User: The target is an LTD domain-containing protein from Adineta steineri, possibly a single domain of it.

Target sequence: MNLLESEDLGPVCIDECLPDGKYSQLANTSAIQDVDLTGWRLLRSVNNAPEISFAMPSNFKLDNRKSVKIYACDEDSERLPCDLVSSNISTWDVGHTIITRLLNDNDEEKAVHIQMIAK

Starting nanobody, numbered sequentially: QVQLVETGGGLVQPGGSLKLSCAASGSPVSRLILGWYRQAPGKQRELVATMLLKGRTDSEDSVKGRFTISRDNAKNTVYLQMNSLKPEDTAVYYCNAISVFGPVTEYWGQGTQVTVSS

Predicted structure:
């Protein structure tokens, strides 16, 4: 069983969740609209466990047609000069049921990404 | 708070058919990730079929082509149509729902027994 579903209420979507738990990715699909993600949060539940969360940094704008990777922080791994690195998430986790939600600064759900990975 | 109540289990002969119902309350079924699980004696509970928010479905390989998950949004009910039943389908069948609007939360019904025997 391998199902994938996403729902977006604006131009920013959740477009990649790496199976090994290294990062989550947001993409701005608008050709013209930049989005201020200040105060937004990315939340993930794996196998229906309590959600882990990442808060977007202050004054972070995702330009039109751009994406950002949000890497898990691992104290034993190299720190990458990547888009973003979480200070409190050692892994985005892996599992059979992966539900990722994007909330704006008013806690309104703007995107959801659902993976059901069989077997 | 979502509540799920299964009905429609029973005794059926091999090759027969049965339709399970799961009445949901507390959330529209169109806002839930829906599933049917089963647990045979001495075995772990296993996912049988699932339906995502937009109605996309999949099922476990051993029941593919025989079992179909569906929903009726007006009746707020989830179904499992089971055809060509085999003795190895004997189990307690559970309705499952996952709410993704607000904190991710999983809900279970109490289960309904399905027995496939001559």
């Amino acid at each position: 069983m391998n199902l994938l579903e996403s729902e977006d209420l604006g131009p920013v979507c959740i477009d990649e969740c790496l199976p090994d738990g290294k990062y989550s990715q947001l993409a701005n699909t608008s050709a013209i609209q930049d989005v201020d993600l200040t105060g937004w949060r990315l939340l993930r539940s794996v196998n229906n466990a309590p959600e882990i969360s990442f808060a977007m940094p202050s004054n972070f704008k995702l330009d039109n047609r751009k994406s950002v990777k949000i890497y898990a922080c691992d104290e034993d791994s190299e720190r990458l000069p990547c888009d973003l690195v979480s200070s409190n998430i050692s892994t985005w986790d892996v599992g059979h049921t992966i539900i990722t939600r994007l909330l704006n600064d008013n806690d309104e759900e703007k995107a959801v990404h659902i993976q059901m990975i069989a077997k | 708070q979502v509540q799920l109540v299964e009905t429609g289990g029973g005794l059926v002969q091999p090759g027969g058919s049965l339709k399970l119902s799961c009445a949901a309350s507390g959330s529209p079924v169109s806002r839930l990730i829906l599933g049917w699980y089963r647990q045979a004696p001495g075995k772990q509970r296993e996912l049988v079929a699932t339906m995502l928010l937009k109605g996309r479905t999949d099922s476990e390989d051993s029941v593919k082509g025989r079992f179909t998950i569906s929903r009726d949004n007006a009746k707020n009910t989830v179904y499992l149509q089971m055809n060509s039943l085999k003795p190895e389908d004997t189990a307690v069948y559970y309705c499952n729902a996952i709410s993704v609007f607000g904190p991710v939360t999983e809900y279970w019904g109490q289960g309904t027994q399905v027995t496939v025997s001559s």

Model: All structures and binding outcomes here are computed rather than measured.

User: Does Val100Asn in the binder's CDR3 improve recognition of the target?

Model: No, predicted recognition is far worse. Val100 rests against target Ile99 and Val112, whereas the asparagine variant has no reliable pose. A polar amide probably suits that hydrophobic patch poorly. The starting sequence remains the working design.

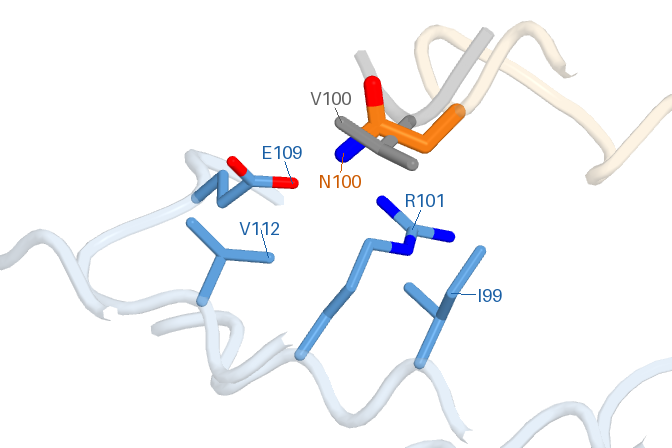
Val100Asn near target Ile99, Arg101, Glu109 and Val112, with the old side chain gray, the new one orange and target residues blue. These views use one predicted model apiece and draw its polar contacts as dashes; only those that persist from model to model count as bonds in the text.

User: Should Thr57Lys in CDR2 be avoided?

Model: No, it boosts predicted binding. Either side chain only grazes target Leu3. Nearby, binder Leu52 gains contact with target Leu4, while binder Asp58 loses its hydrogen bond to the backbone of target Asn2. The benefit may be indirect, since lysine finds no new partner. It joins the working design.

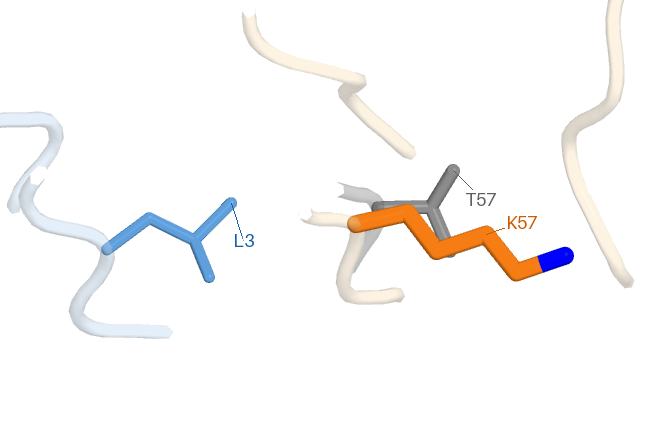
Thr57Lys beside target Leu3.

User: Is Gly102Lys in CDR3 a gain-of-binding variant?

Model: No, it is predicted to lose binding. The glycine backbone hydrogen-bonds to target Arg101 and Glu109. Lysine gives that up to lie against target Asp107 and bond to its backbone. The original arrangement may need glycine's small size or flexibility, so Gly102 stays.

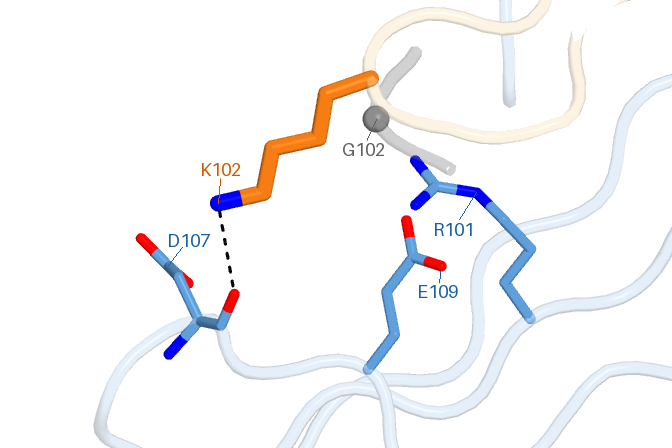
Gly102Lys with target Arg101, Asp107 and Glu109.

User: Is it correct that Phe101Asp in CDR3 outperforms the working design?

Model: Correct, it does in the predictions. Phenylalanine only brushes target Glu7 and Glu109. Aspartate sits near Glu109, a normally unfavorable pairing of like charges, but Arg31 in the binder's CDR1 gains a salt bridge to target Glu7. Removing the bulky ring may allow that bridge to form. Asp101 is carried forward.

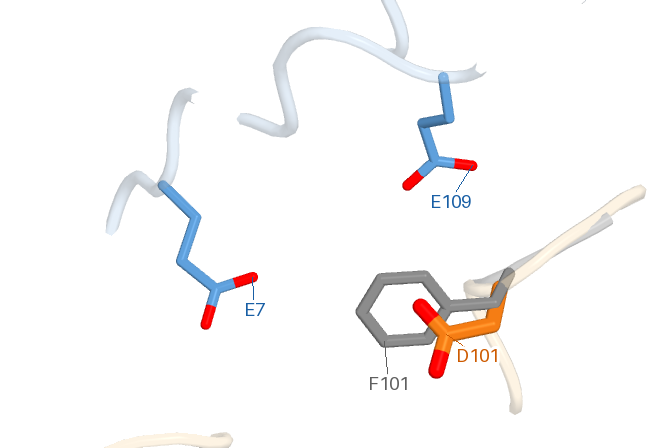
Phe101Asp with target Glu7 and Glu109.

User: Do Thr50Ile and Arg56Thr in CDR2, with Ile98Val in CDR3, improve recognition?

Model: No, predicted recognition is about the same. Binder position 50 still touches target Met1 and Met116, and position 98 still touches target Asn48. Arg56 hydrogen-bonds to the backbone of target Leu4, whereas threonine contacts target Leu3 and bonds to Glu5, as does the backbone of binder Gly55. The exchange brings no evident net benefit, and none of these edits is kept.

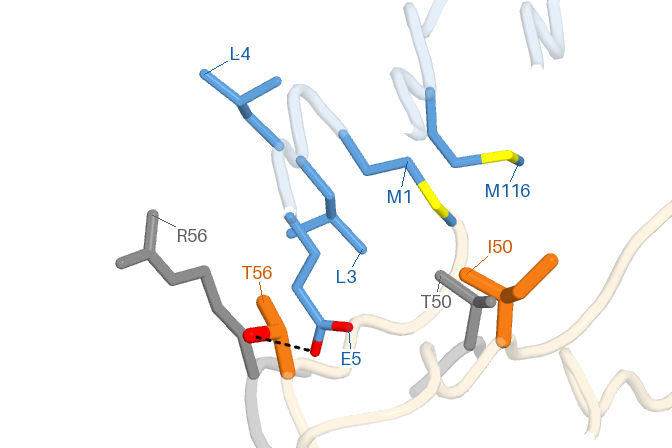
Thr50Ile and Arg56Thr with target Met1, Leu3, Leu4, Glu5 and Met116.

User: Should Leu52Arg and Arg56Asn in CDR2, with Pro103Asp in CDR3, be avoided?

Model: Yes, predicted binding drops sharply, and the candidate cannot be placed reliably. In the working design, Leu52 nestles among target Leu3, Leu4, Glu5 and Ile114, Arg56 bonds to Leu4, and Pro103 skims target Glu51 and Arg101. A charge in leucine's largely hydrophobic site could be costly, but the edits cannot be separated. All are dropped.

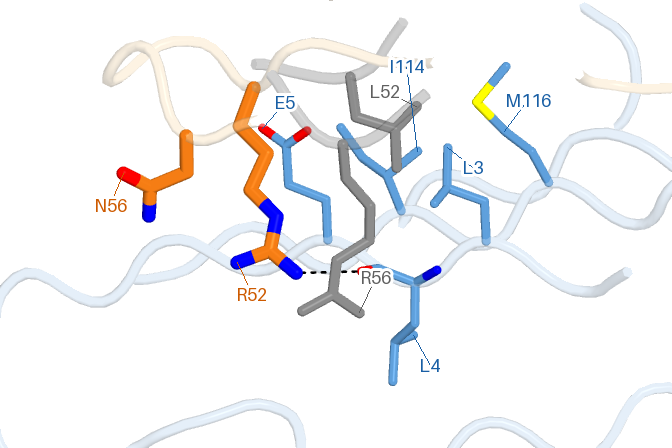
Leu52Arg and Arg56Asn with target Leu3, Leu4, Glu5, Ile114 and Met116.

User: Does Pro103Tyr alone count as a gain-of-binding variant?

Model: No, the predicted loss is large. Tyrosine keeps a faint contact with target Arg101 but none with Glu51. Binder Val100 loses target Val112, although binder Lys54 reaches target Glu7 and binder Asp101 moves clear of target Glu109. Proline contributes little contact, so its ring may instead hold CDR3 in shape. It stays.

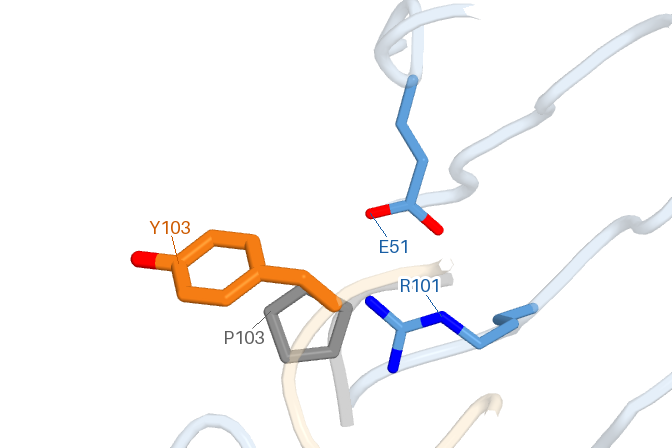
Pro103Tyr with target Glu51 and Arg101.

User: Does Thr50Leu in CDR2, with Ile98Asn and Gly102Asn in CDR3, outperform the working design?

Model: No, it is predicted to underperform. Leu50 adds target Leu3 to its methionine contacts, and Asn98 hydrogen-bonds to target Asn48 where isoleucine simply touched it. Asn102, however, loses glycine's backbone bonds and finds no stable partner. Binder Arg31 switches from target Glu7 to Glu109, and binder Val100 loses target Val112. Replacing glycine is a plausible cause, though not isolated here. The candidate is set aside.

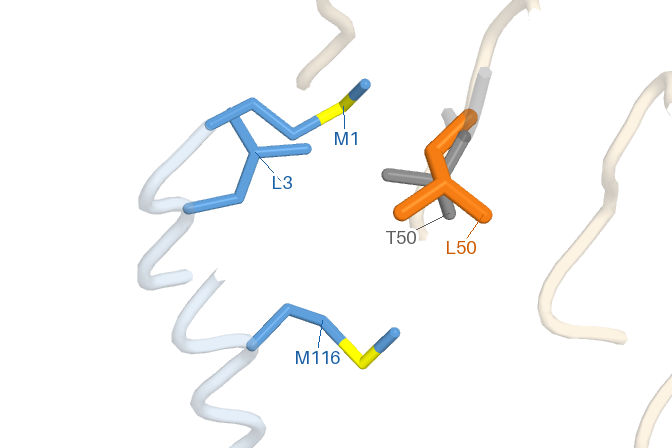
Thr50Leu with target Met1, Leu3 and Met116.

User: Do Lys54Arg and Arg56Ser in CDR2, with Glu106Ala in CDR3, improve recognition?

Model: No, predicted recognition is essentially unaffected. Arg54 preserves lysine's contacts with target Glu5 and Ser6. Ser56 trades the bond to target Leu4 for bonds to Glu5, which binder Gly55 also engages. Ala106 still touches target Asn48 but cannot make glutamate's hydrogen bond. The working design is unchanged.

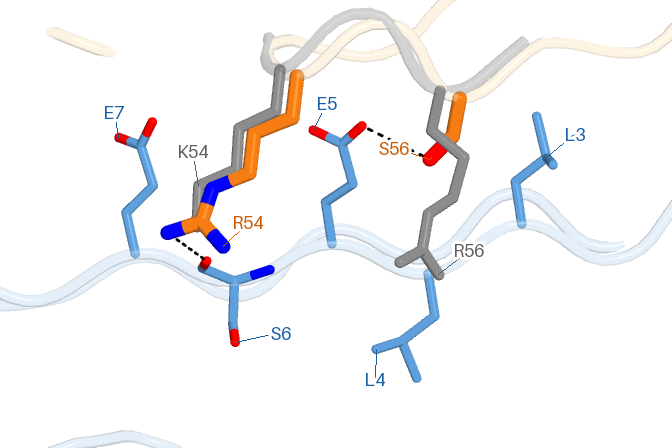
Lys54Arg and Arg56Ser with target Leu3, Leu4, Glu5, Ser6 and Glu7.

User: Should Leu53Tyr in CDR2, with Ile98Leu and Gly102Ala in CDR3, be avoided?

Model: Yes, predicted binding falls steeply, with no dependable pose. Leu53 normally lies against target Ile114 while its backbone bonds to target Glu5. Tyrosine may crowd that spot, but the candidate also alters Ile98, beside target Asn48, and the backbone-bonding Gly102, so the cause is uncertain. Nothing is kept.

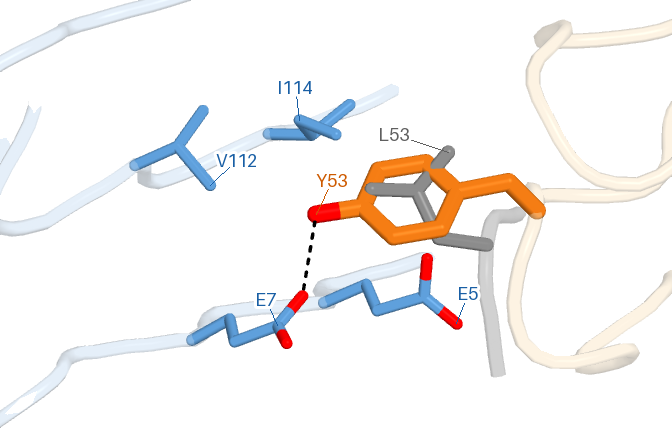
Leu53Tyr with target Glu5, Glu7, Val112 and Ile114.

User: Is Leu53Tyr with Asp58Thr in CDR2 and Pro103Phe in CDR3 a gain-of-binding variant?

Model: No, it does far worse in the predictions and again has no trustworthy pose. Besides Leu53, it replaces Asp58, which touches target Met1 and Leu3, and the possibly loop-shaping Pro103. Losing proline might suffice, so the tyrosine cannot be singled out. These edits are discarded.

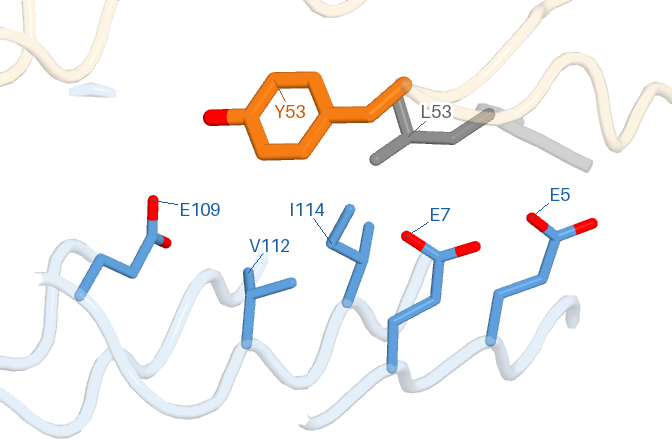
Leu53Tyr with target Glu5, Glu7, Glu109, Val112 and Ile114.

User: Does Pro103Thr outperform the working design?

Model: No, it is predicted to underperform by a wide margin. Threonine loses only a marginal contact with target Glu51 and still grazes Arg101, which hardly explains the drop. Since both a small and a large replacement fare poorly, proline's backbone constraint is probably what matters. Pro103 remains.

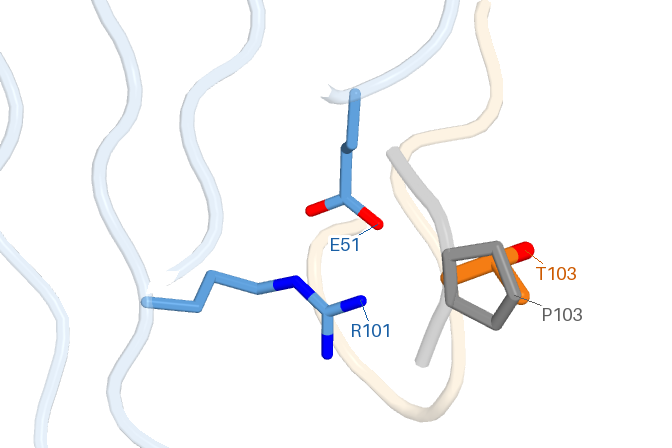
Pro103Thr with target Glu51 and Arg101.

User: Does Arg56Ser by itself improve recognition?

Model: No, predicted recognition is about level. Serine gives up arginine's bond to target Leu4 and engages Glu5 through both backbone and side chain, joined by the backbone of binder Gly55. A hydroxyl suits glutamate, but the trade appears to be even, so the edit is not adopted here.

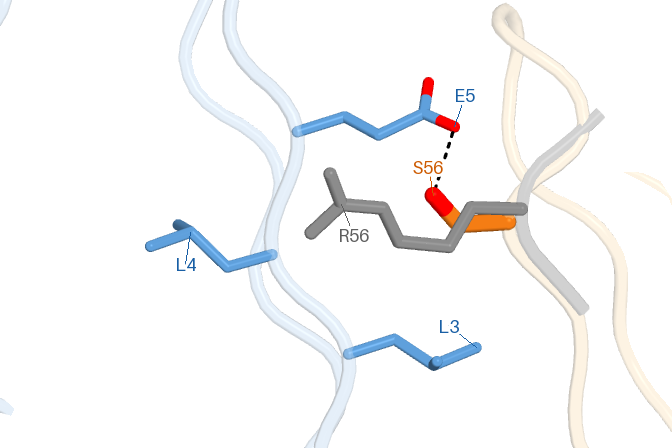
Arg56Ser with target Leu3, Leu4 and Glu5.

User: Should Arg56Ser with Ser99Ala and Glu106Gln in CDR3 be avoided?

Model: No, the combination boosts predicted binding. Binder Ser56 and Gly55 again bond to target Glu5. Binder position 99 has no lasting target contact as either residue, and Gln106 keeps glutamate's contact and hydrogen bond with target Asn48. Because Ser56 alone is neutral, the gain seems to need one or both CDR3 edits. The contacts do not explain it, though shedding a negative charge near an acidic target might help. All three enter the working design.

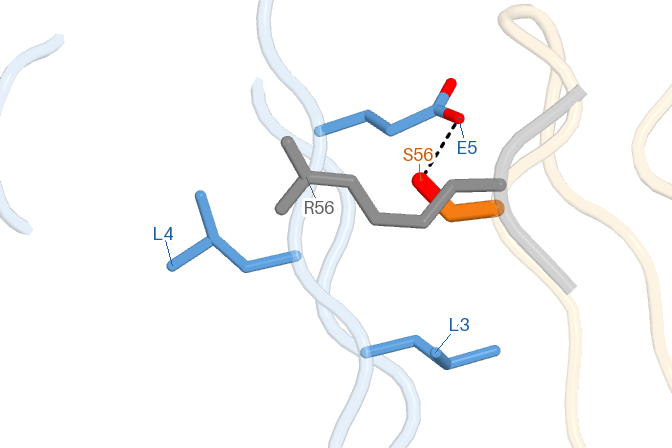
Arg56Ser with target Leu3, Leu4 and Glu5.

User: Is Gly55Pro with Ser59Leu in CDR2 and Pro103Leu in CDR3 a gain-of-binding variant?

Model: No, predicted binding is much poorer, and no convincing pose emerges. The Gly55 backbone bonds to target Glu5, and proline restricts the backbone and lacks an amide hydrogen to donate. Ser59 merely skims target Met1. Pro103 is lost too, so the blame cannot be divided. None is retained.

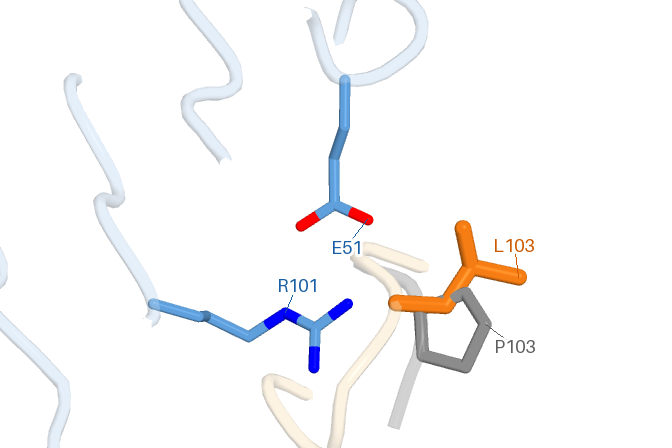
Pro103Leu near target Glu51 and Arg101, with the variant laid onto the earlier design's pose.

User: Does Arg31Ile in CDR1, with Lys57Arg in CDR2 and Gly102Asp in CDR3, outperform the working design?

Model: No, it is predicted to underperform. Ile31 loses the salt bridge to target Glu7, Asp102 loses glycine's backbone bonds, and Arg57 only brushes target Leu3, as lysine does. Binder Pro103 gains target Ser45 and binder Val104 gains target Ala49 and Pro50, but contacts with target Leu4 and Val112 disappear, along with the bond from binder Gly55. The binder seems to shift as it loses polar anchors, and the edits are not kept.

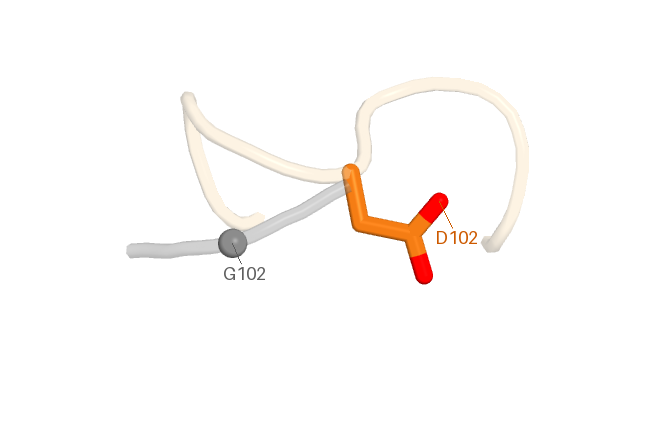
Gly102Asp, with the old binder laid onto the new pose and no target residue close enough to be drawn.

User: Which design is best overall?

Model: The one carrying Thr57Lys, Phe101Asp, Arg56Ser, Ser99Ala and Glu106Gln. It is predicted to bind far better than the start, with a confidently modelled interface.

Final sequence: QVQLVETGGGLVQPGGSLKLSCAASGSPVSRLILGWYRQAPGKQRELVATMLLKGSKDSEDSVKGRFTISRDNAKNTVYLQMNSLKPEDTAVYYCNAIAVDGPVTQYWGQGTQVTVSS

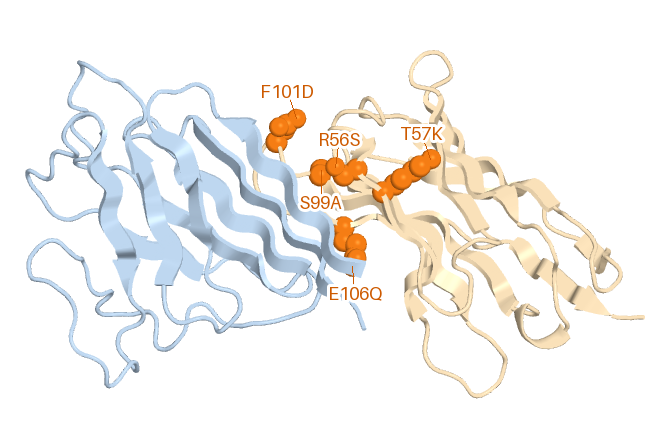
The whole final complex, with the target pale blue, the binder pale orange and side chains that differ from the start as orange spheres.

User: What does this target want from a binder?

Model: The predictions favor hydrophobic side chains against its strands: binder Ile33, Leu52, Leu53, Val100 and Val104 cover target Leu3, Leu4, Ile99, Val112 and Ile114, while binder Leu47 and Thr50 meet target Met1. Binder residues 53 to 56 hydrogen-bond to target Glu5, largely through their backbone, and position 56 tolerates arginine or a small hydroxyl residue.

They also favor binder Arg31 paired with target Glu7, aspartate over phenylalanine at 101, lysine over threonine at 57, and the combination of Ser56, Ala99 and Gln106, whose amide bonds to target Asn48.

Above all, they favor preserving CDR3's Val100, Gly102 and Pro103. Avoid a polar amide at 100, a side chain at 102 or any of the tested replacements for proline at 103. Arg52, Tyr53 and Pro55 are also suspect in the binder, though each appears only alongside other edits.